The target was an endonuclease/exonuclease/phosphatase family protein from Streptomyces.

Target sequence: MTPRDLCVVSYNTLNGGRDRDGSPHRLTTQLEILKELAPDVLCLQEAKRWDENGGEQVNAVAAALDMEPRLARSASHGCHLITLVRPPRVRFLRFYPDIAEGNFHHTVSRAILQVEGVETPLHVLHTHLDPFSPRDRVAEAGWLTPYGDRDDTLLVGDLNTEAPRDPEPTSWDWLPPTQYASHRIQHPDGNYGDLDKAAMSALLTAGFIDPAADLELPFARTAGHWHPGDRDHRSDYILTTNHLSWQMQSYTVIDTPRARDAADHLPVVAHLHRTF

Starting minibinder: MTELEPVSEEAAVLLEQLKEIDKEMDAIEEQGDAMGNPEYRALDKAYRKIYRKAERIYDKHKYGEGYKYPVF

Co-folded model of the target and the binder:
Amino acid sequence: MTPRDLCVVSYNTLNGGRDRDGSPHRLTTQLEILKELAPDVLCLQEAKRWDENGGEQVNAVAAALDMEPRLARSASHGCHLITLVRPPRVRFLRFYPDIAEGNFHHTVSRAILQVEGVETPLHVLHTHLDPFSPRDRVAEAGWLTPYGDRDDTLLVGDLNTEAPRDPEPTSWDWLPPTQYASHRIQHPDGNYGDLDKAAMSALLTAGFIDPAADLELPFARTAGHWHPGDRDHRSDYILTTNHLSWQMQSYTVIDTPRARDAADHLPVVAHLHRTF
Amino acid sequence: MTELEPVSEEAAVLLEQLKEIDKEMDAIEEQGDAMGNPEYRALDKAYRKIYRKAERIYDKHKYGEGYKYPVF
């Protein structure tokens, strides 16, 4: 890692890497992956109940990674967001755990970061968008669209939406009709169309950039590996604004056997380079 | 960030309600297909309503009347 390079990772851990019986074996694997990636900025979703016992789990993970954490409380059953940075390379200047006045299903946090040797702050918007309702995801996106033309801003997390350029399904056999309203466009005549991607479309129209599309990368799922018959799709992103003084050098998904066994989402990794 | 401590009798009641709902949601998650389960969706909605009420109490206690998160 050179002084001008920055590694950003997004990872939905699936209940903080713990199984229903409390086993931490998935979390152990997740930490091995994250240590190898050595992120400078890390955004974790589904850090379930990591606020308990004085933040013991947050502190243990932060210590294991040599990172400084900030917790943003989720309004939905303890599935918190954790933003971590690696000092002294990156430090928090300011952290807002909820910038949407409690209007998100989970929450949306804003971190204002100082990167060593860089005068302009980096802003990280971190969220986990509504998993149930396309209409509510669009409303949530509406809180984020005003940031789409800001300097040096990232939007990171599990956005629970595919992107407009992602492949459409070739059939609907994978989706029960009782779930059409939560996944598909419903036209005014009551018929269902393609996948509902309106929240992502609103973000992109506002000026956020999907690096996979911008770099013309081949499709790389971030989810779909967990159960037989699941459909491969993108749900996890590190979006940028159109006024980024950092250059995206690479944008990858960690789709290894180890990562597939660790959670129902795969880590997304962005390597940024400072041009000035 | 630590688990919230009750700052009043009202807050204590709300926190206990959240724990009970969370336990019910966990049981449904163990069965699988929580996302397609209408009972799970109803519990999540109830949880979020109670959570926001509790959050307002804690914000008033910590910052006083009229506190709001910055939005821009």

Every structure and binding effect here was predicted by computer, not measured at the bench.

## Variant 1: Two tryptophans

We begin with E29W/M35W, for which predicted binding was far weaker than at the start. Glu29, on the binder's first helix, had formed a salt bridge with target Lys48 and hydrogen bonds with His77 and Arg20. Binder Met35, in a loop, had rested against target Pro131 and Phe132. The variant could not be placed reliably, so lost charge and excess bulk were only suspects.

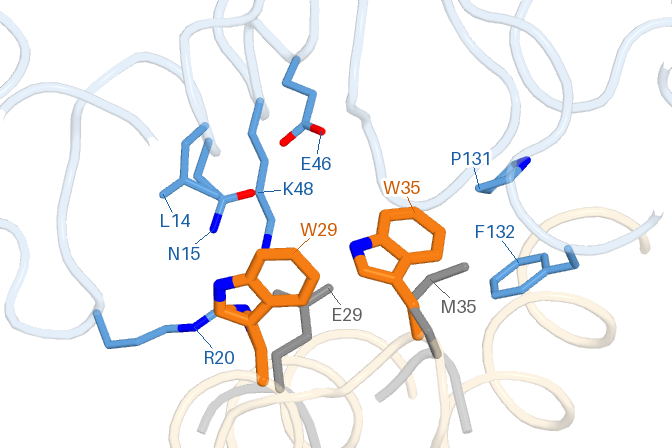
E29W/M35W, with old side chains gray, new ones orange, and target residues including Arg20, Lys48 and Phe132 blue. The close-ups each come from a single predicted structure, whose polar contacts are dashed; the text follows the consensus of the predictions, so the two can differ.

## Variant 2: Branched side chains

D44V/Y69I was predicted to be deleterious. On the binder's second helix, Asp44 had hydrogen-bonded to target Ser76 and His105; valine, with no polar side chain, leaned on Phe132 instead. In the binder's tail, Ile69 kept little of tyrosine's contact with target Asp98. Either loss may have mattered.

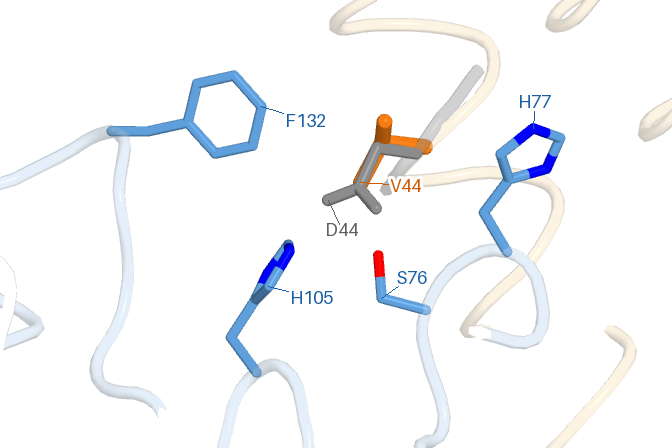
D44V beside target Ser76, His105 and Phe132.

## Variant 3: Two histidines

With D44H/Y47H, predicted binding was weaker. Binder Asp44 was gone again, along with Tyr47, which had lain against target Ala75 and His77. No dependable arrangement emerged, and neither histidine could be singled out.

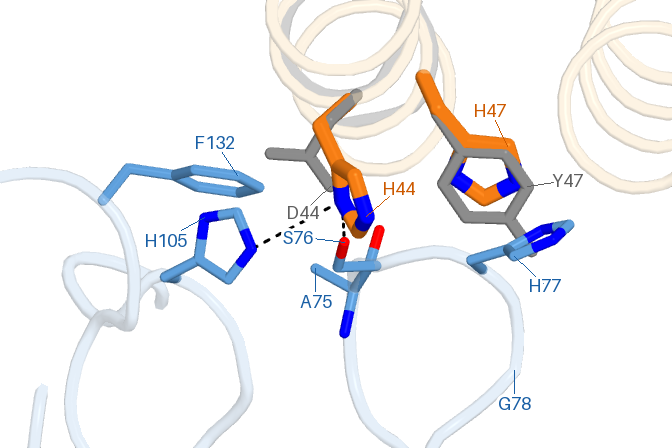
D44H/Y47H near target Ala75, Ser76, His77 and His105.

## Variant 4: Serine and aspartate

At the same positions, D44S/Y47D gave a predicted loss. Perhaps serine was too short to reach aspartate's partners, or position 47 missed its ring, but the modelled complex was too uncertain to tell.

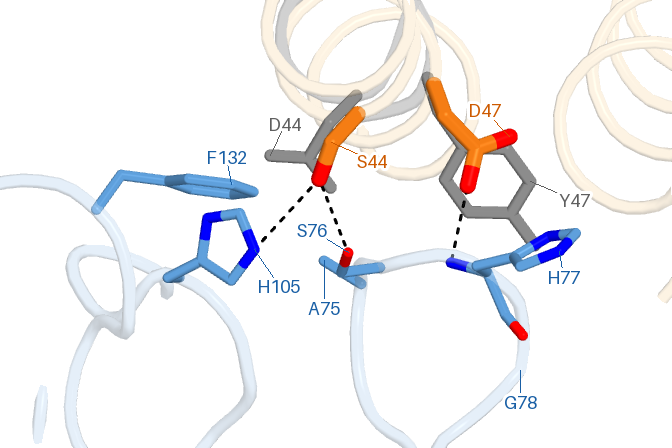
D44S/Y47D facing target Ala75, Ser76, His77 and His105.

## Variant 5: Phenylalanine and proline

D26F/Y47P was predicted to be strongly deleterious. Phenylalanine removed the charge with which binder Asp26, on the first helix, had bridged target Lys48 and Arg49. Proline, lacking a backbone hydrogen-bond donor, may also have disrupted the second helix. Without a trustworthy structure, both explanations remained inferences.

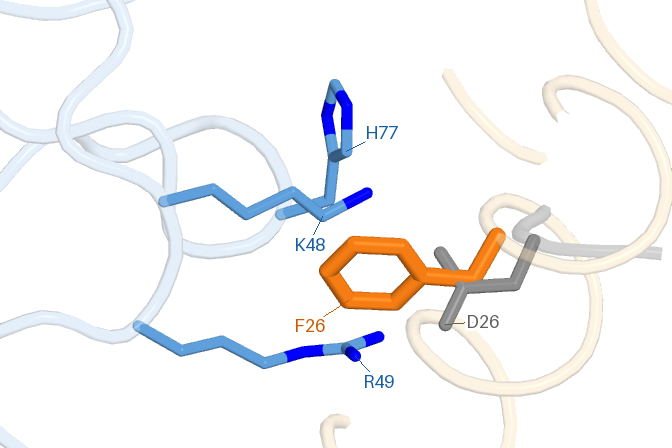
D26F laid onto the earlier design's pose, near target Lys48, Arg49 and His77.

## Variant 6: Glutamate and valine

D22E/Y51V was predicted to be neutral, leaving the start as the best design so far. On the binder's first helix, Glu22 touched target Arg49 without aspartate's salt bridge and approached the like-charged target Glu52. On the second, Val51 preserved tyrosine's contact with target Ala75. That particular salt bridge seemed dispensable.

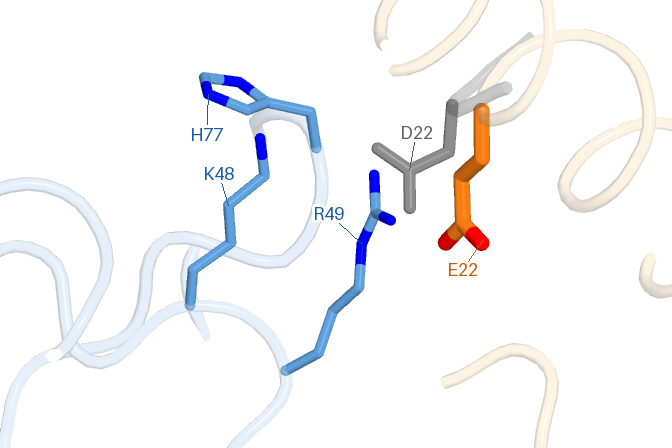
D22E alongside target Lys48, Arg49 and His77.

## Variant 7: Second helix and tail

R52H/F72Y brought a predicted gain and became the best design so far. Binder His52 still met target Gly102, but lost arginine's contact with Ala75 and its hydrogen bonds to the Gly102 and Phe104 backbones. Meanwhile, the binder's terminal ring moved from target Tyr147 to Tyr96 and Arg110. Aromatic and arginine neighbours suit tyrosine, so the tail may have supplied the benefit, though neither replacement was tried alone.

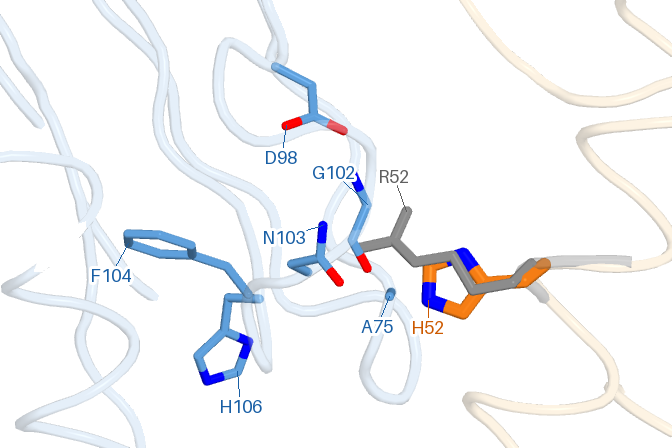
R52H near target Ala75, Gly102 and Phe104.

## Variant 8: Lysine and isoleucine

On that new background, E29K/D44I made predicted binding far weaker. A positive charge now occupied the binder position that had paired with target Lys48, and isoleucine could not reproduce Asp44's hydrogen bond to target Ser76. Repulsion and lost bonds were plausible causes, but no reliable placement was available to confirm them.

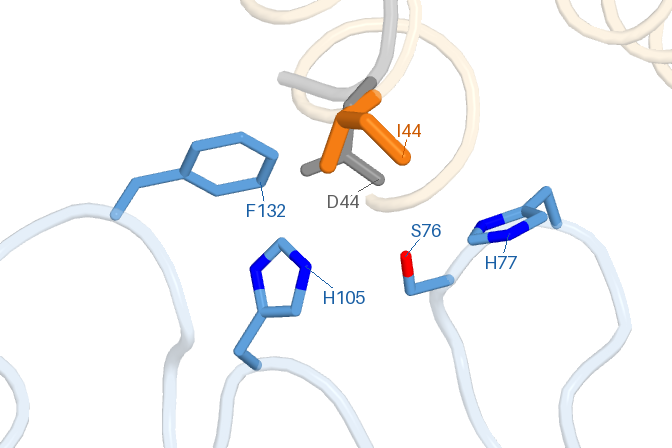
D44I among target Ser76, His77, His105 and Phe132.

## Variant 9: Methionine and leucine

A large predicted loss followed R48M/Y72L. On the binder's second helix, Met48 still lay against target Ala75, Ser76 and His105, but lacked arginine's hydrogen bond to His105. Binder Leu72 left target Tyr96 and Arg110 for Ile99. Elsewhere, binder Met1 gained a backbone hydrogen bond to target Asp51, while binder Thr2, Leu4 and Tyr51 lost interactions with target Arg73. The cost may therefore have been spread across the interface.

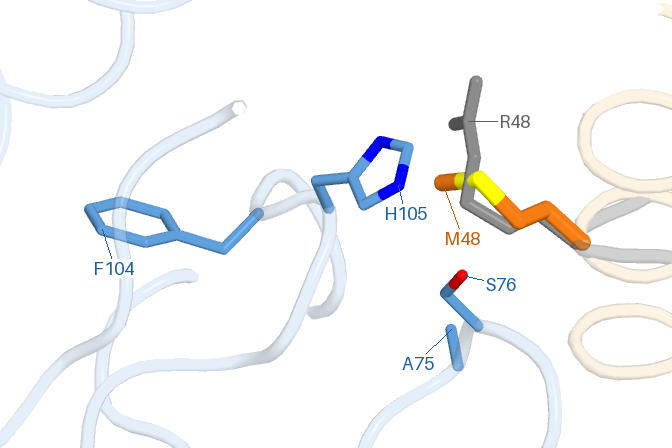
R48M beside target Ala75, Ser76 and His105.

## Variant 10: Shorter side chains

D22S/E30D was predicted to be beneficial, and both replacements were carried forward. Binder Ser22 traded the salt bridge for hydrogen bonds to target Arg49 and His77. Further along the first helix, Asp30 kept glutamate's contact with target Arg20 and added a backbone hydrogen bond to it.

The second helix adjusted too: its His52 and Glu55 reached target Ala75 and Arg73, respectively, while its Tyr47 left target Ser76 and its Tyr51 lost a hydrogen bond to Arg73. Shorter polar side chains may have let the binder settle more comfortably.

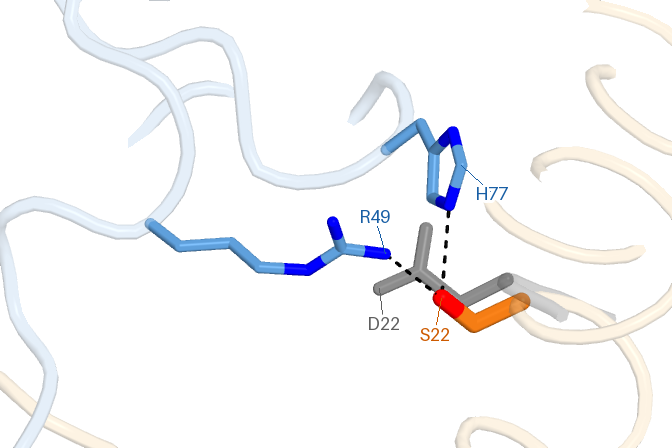
D22S next to target Arg49 and His77.

## Variant 11: N-terminus and first helix

For T2K/E3L/E29L, predicted binding was much weaker. Binder Lys2 retained the backbone hydrogen bond to target Arg73. Binder Leu3 touched target Asp51, Gly54 and Leu71, but surrendered glutamate's hydrogen bond to the Asn53 backbone. Binder Leu29 only grazed target Lys48 and His77, its salt bridge and hydrogen bond gone. That was a likely cause, and new hydrogen bonds from binder Arg48 and Tyr51 did not compensate.

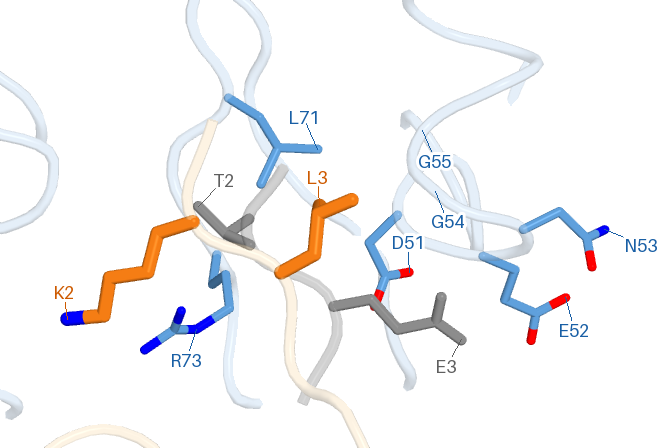
T2K/E3L near target Asp51, Asn53, Leu71 and Arg73.

## Variant 12: N-terminus and second helix

M1N/Y47H/H52R strengthened predicted binding and became the best design so far. Where tyrosine had simply rested on target Ala75 and His77, binder His47 hydrogen-bonded to both backbones. Binder Arg52 kept histidine's contacts with target Ala75 and Gly102. Binder Asn1 merely brushed target Gly54, whereas methionine had also met Asp51 and Gly55. Binder Ser22 lost its hydrogen bonds, and Asp26 gained one to target His77.

A compact polar ring seemed well suited to this exposed backbone, although its contribution was not isolated. Recall that Y47H accompanied a predicted loss in variant 3; the difference may have been that Asp44 stayed in place here.

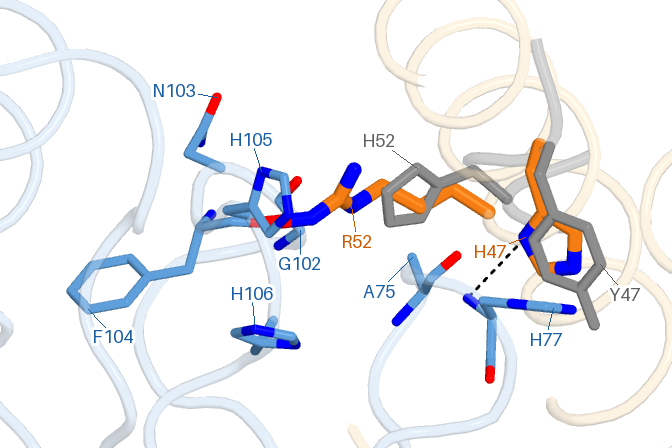
Y47H/H52R with target Ala75, His77 and Gly102.

## Variant 13: Alanine and arginine

E29A/D59R produced a large predicted loss. Binder Ala29 lost glutamate's bonds to target Arg20, Lys48 and His77. On the binder's second helix, Asp59 had formed a salt bridge with target Arg73, whereas arginine found no lasting partner. Binder Tyr51 and Arg52 also shed contacts. Removing a charge pair from each helix probably loosened the interface.

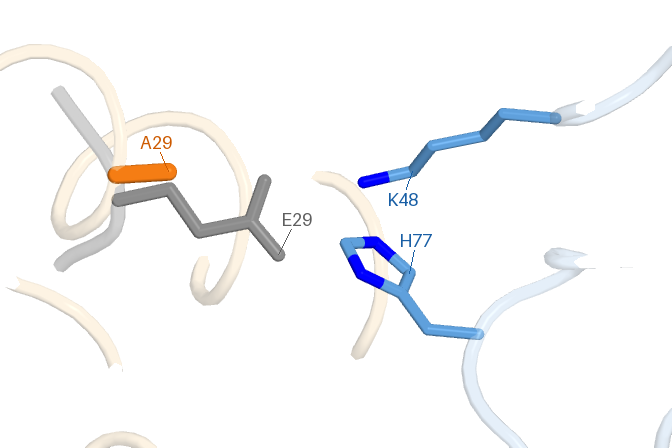
E29A opposite target Lys48 and His77.

## Variant 14: Glutamate and histidine

Q31E/R48H was predicted to be deleterious and was not kept. Binder position 31, on the first helix, had no persistent target contact before or after. Binder His48 touched target Ala75 and His105 and hydrogen-bonded to the Phe104 and His105 backbones, but lost arginine's contact with Ser76. Arginine's reach or charge may have mattered, though the contacts did not settle this.

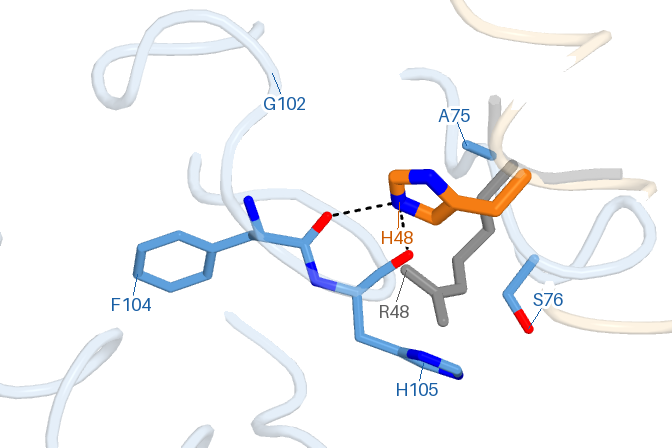
R48H among target Ala75, Ser76, Phe104 and His105.

## What the target wanted

The best design overall was variant 12, with far stronger predicted binding than the start. It carried M1N/D22S/E30D/Y47H/F72Y, position 52 having returned to arginine.

Final sequence: NTELEPVSEEAAVLLEQLKEISKEMDAIEDQGDAMGNPEYRALDKAHRKIYRKAERIYDKHKYGEGYKYPVY

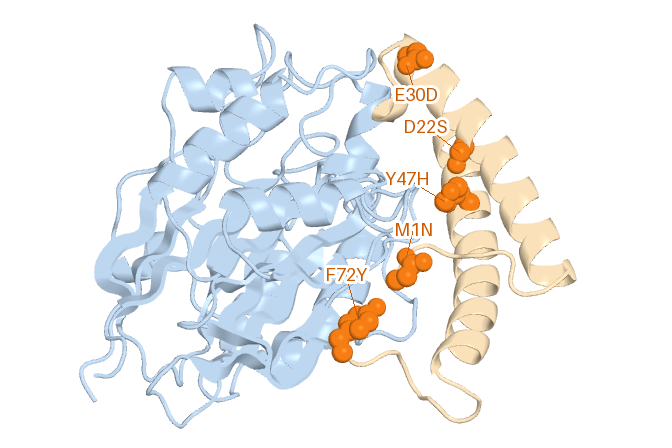
The final complex, with the target pale blue, the binder pale orange, and side chains that differ from the start as orange spheres.

So what should you take away? The predictions favored binder acids facing the target's basic residues: Glu29 at Lys48, Asp26 at Arg49, and Glu55 and Asp59 at Arg73. Every variant that replaced Glu29 suffered a large predicted loss, although always alongside other replacements. Short polar side chains at binder positions 22 and 30 were favored as a pair.

Against the target loops around Ser76 and His105, the predictions favored hydrogen-bonding side chains on the binder's second helix: Asp44, His47 and Arg48. Binder Met25 and Met35 added nonpolar contact with target His77 and Phe132, respectively. Binder Tyr72 arrived with a predicted gain but was absent from the final interface, leaving its role uncertain.

The changes to avoid, by these predictions, were neutralizing or reversing the charges at binder positions 26, 29 and 59, exchanging Asp44 or Arg48 for hydrophobic side chains or histidine, and putting proline in the second helix.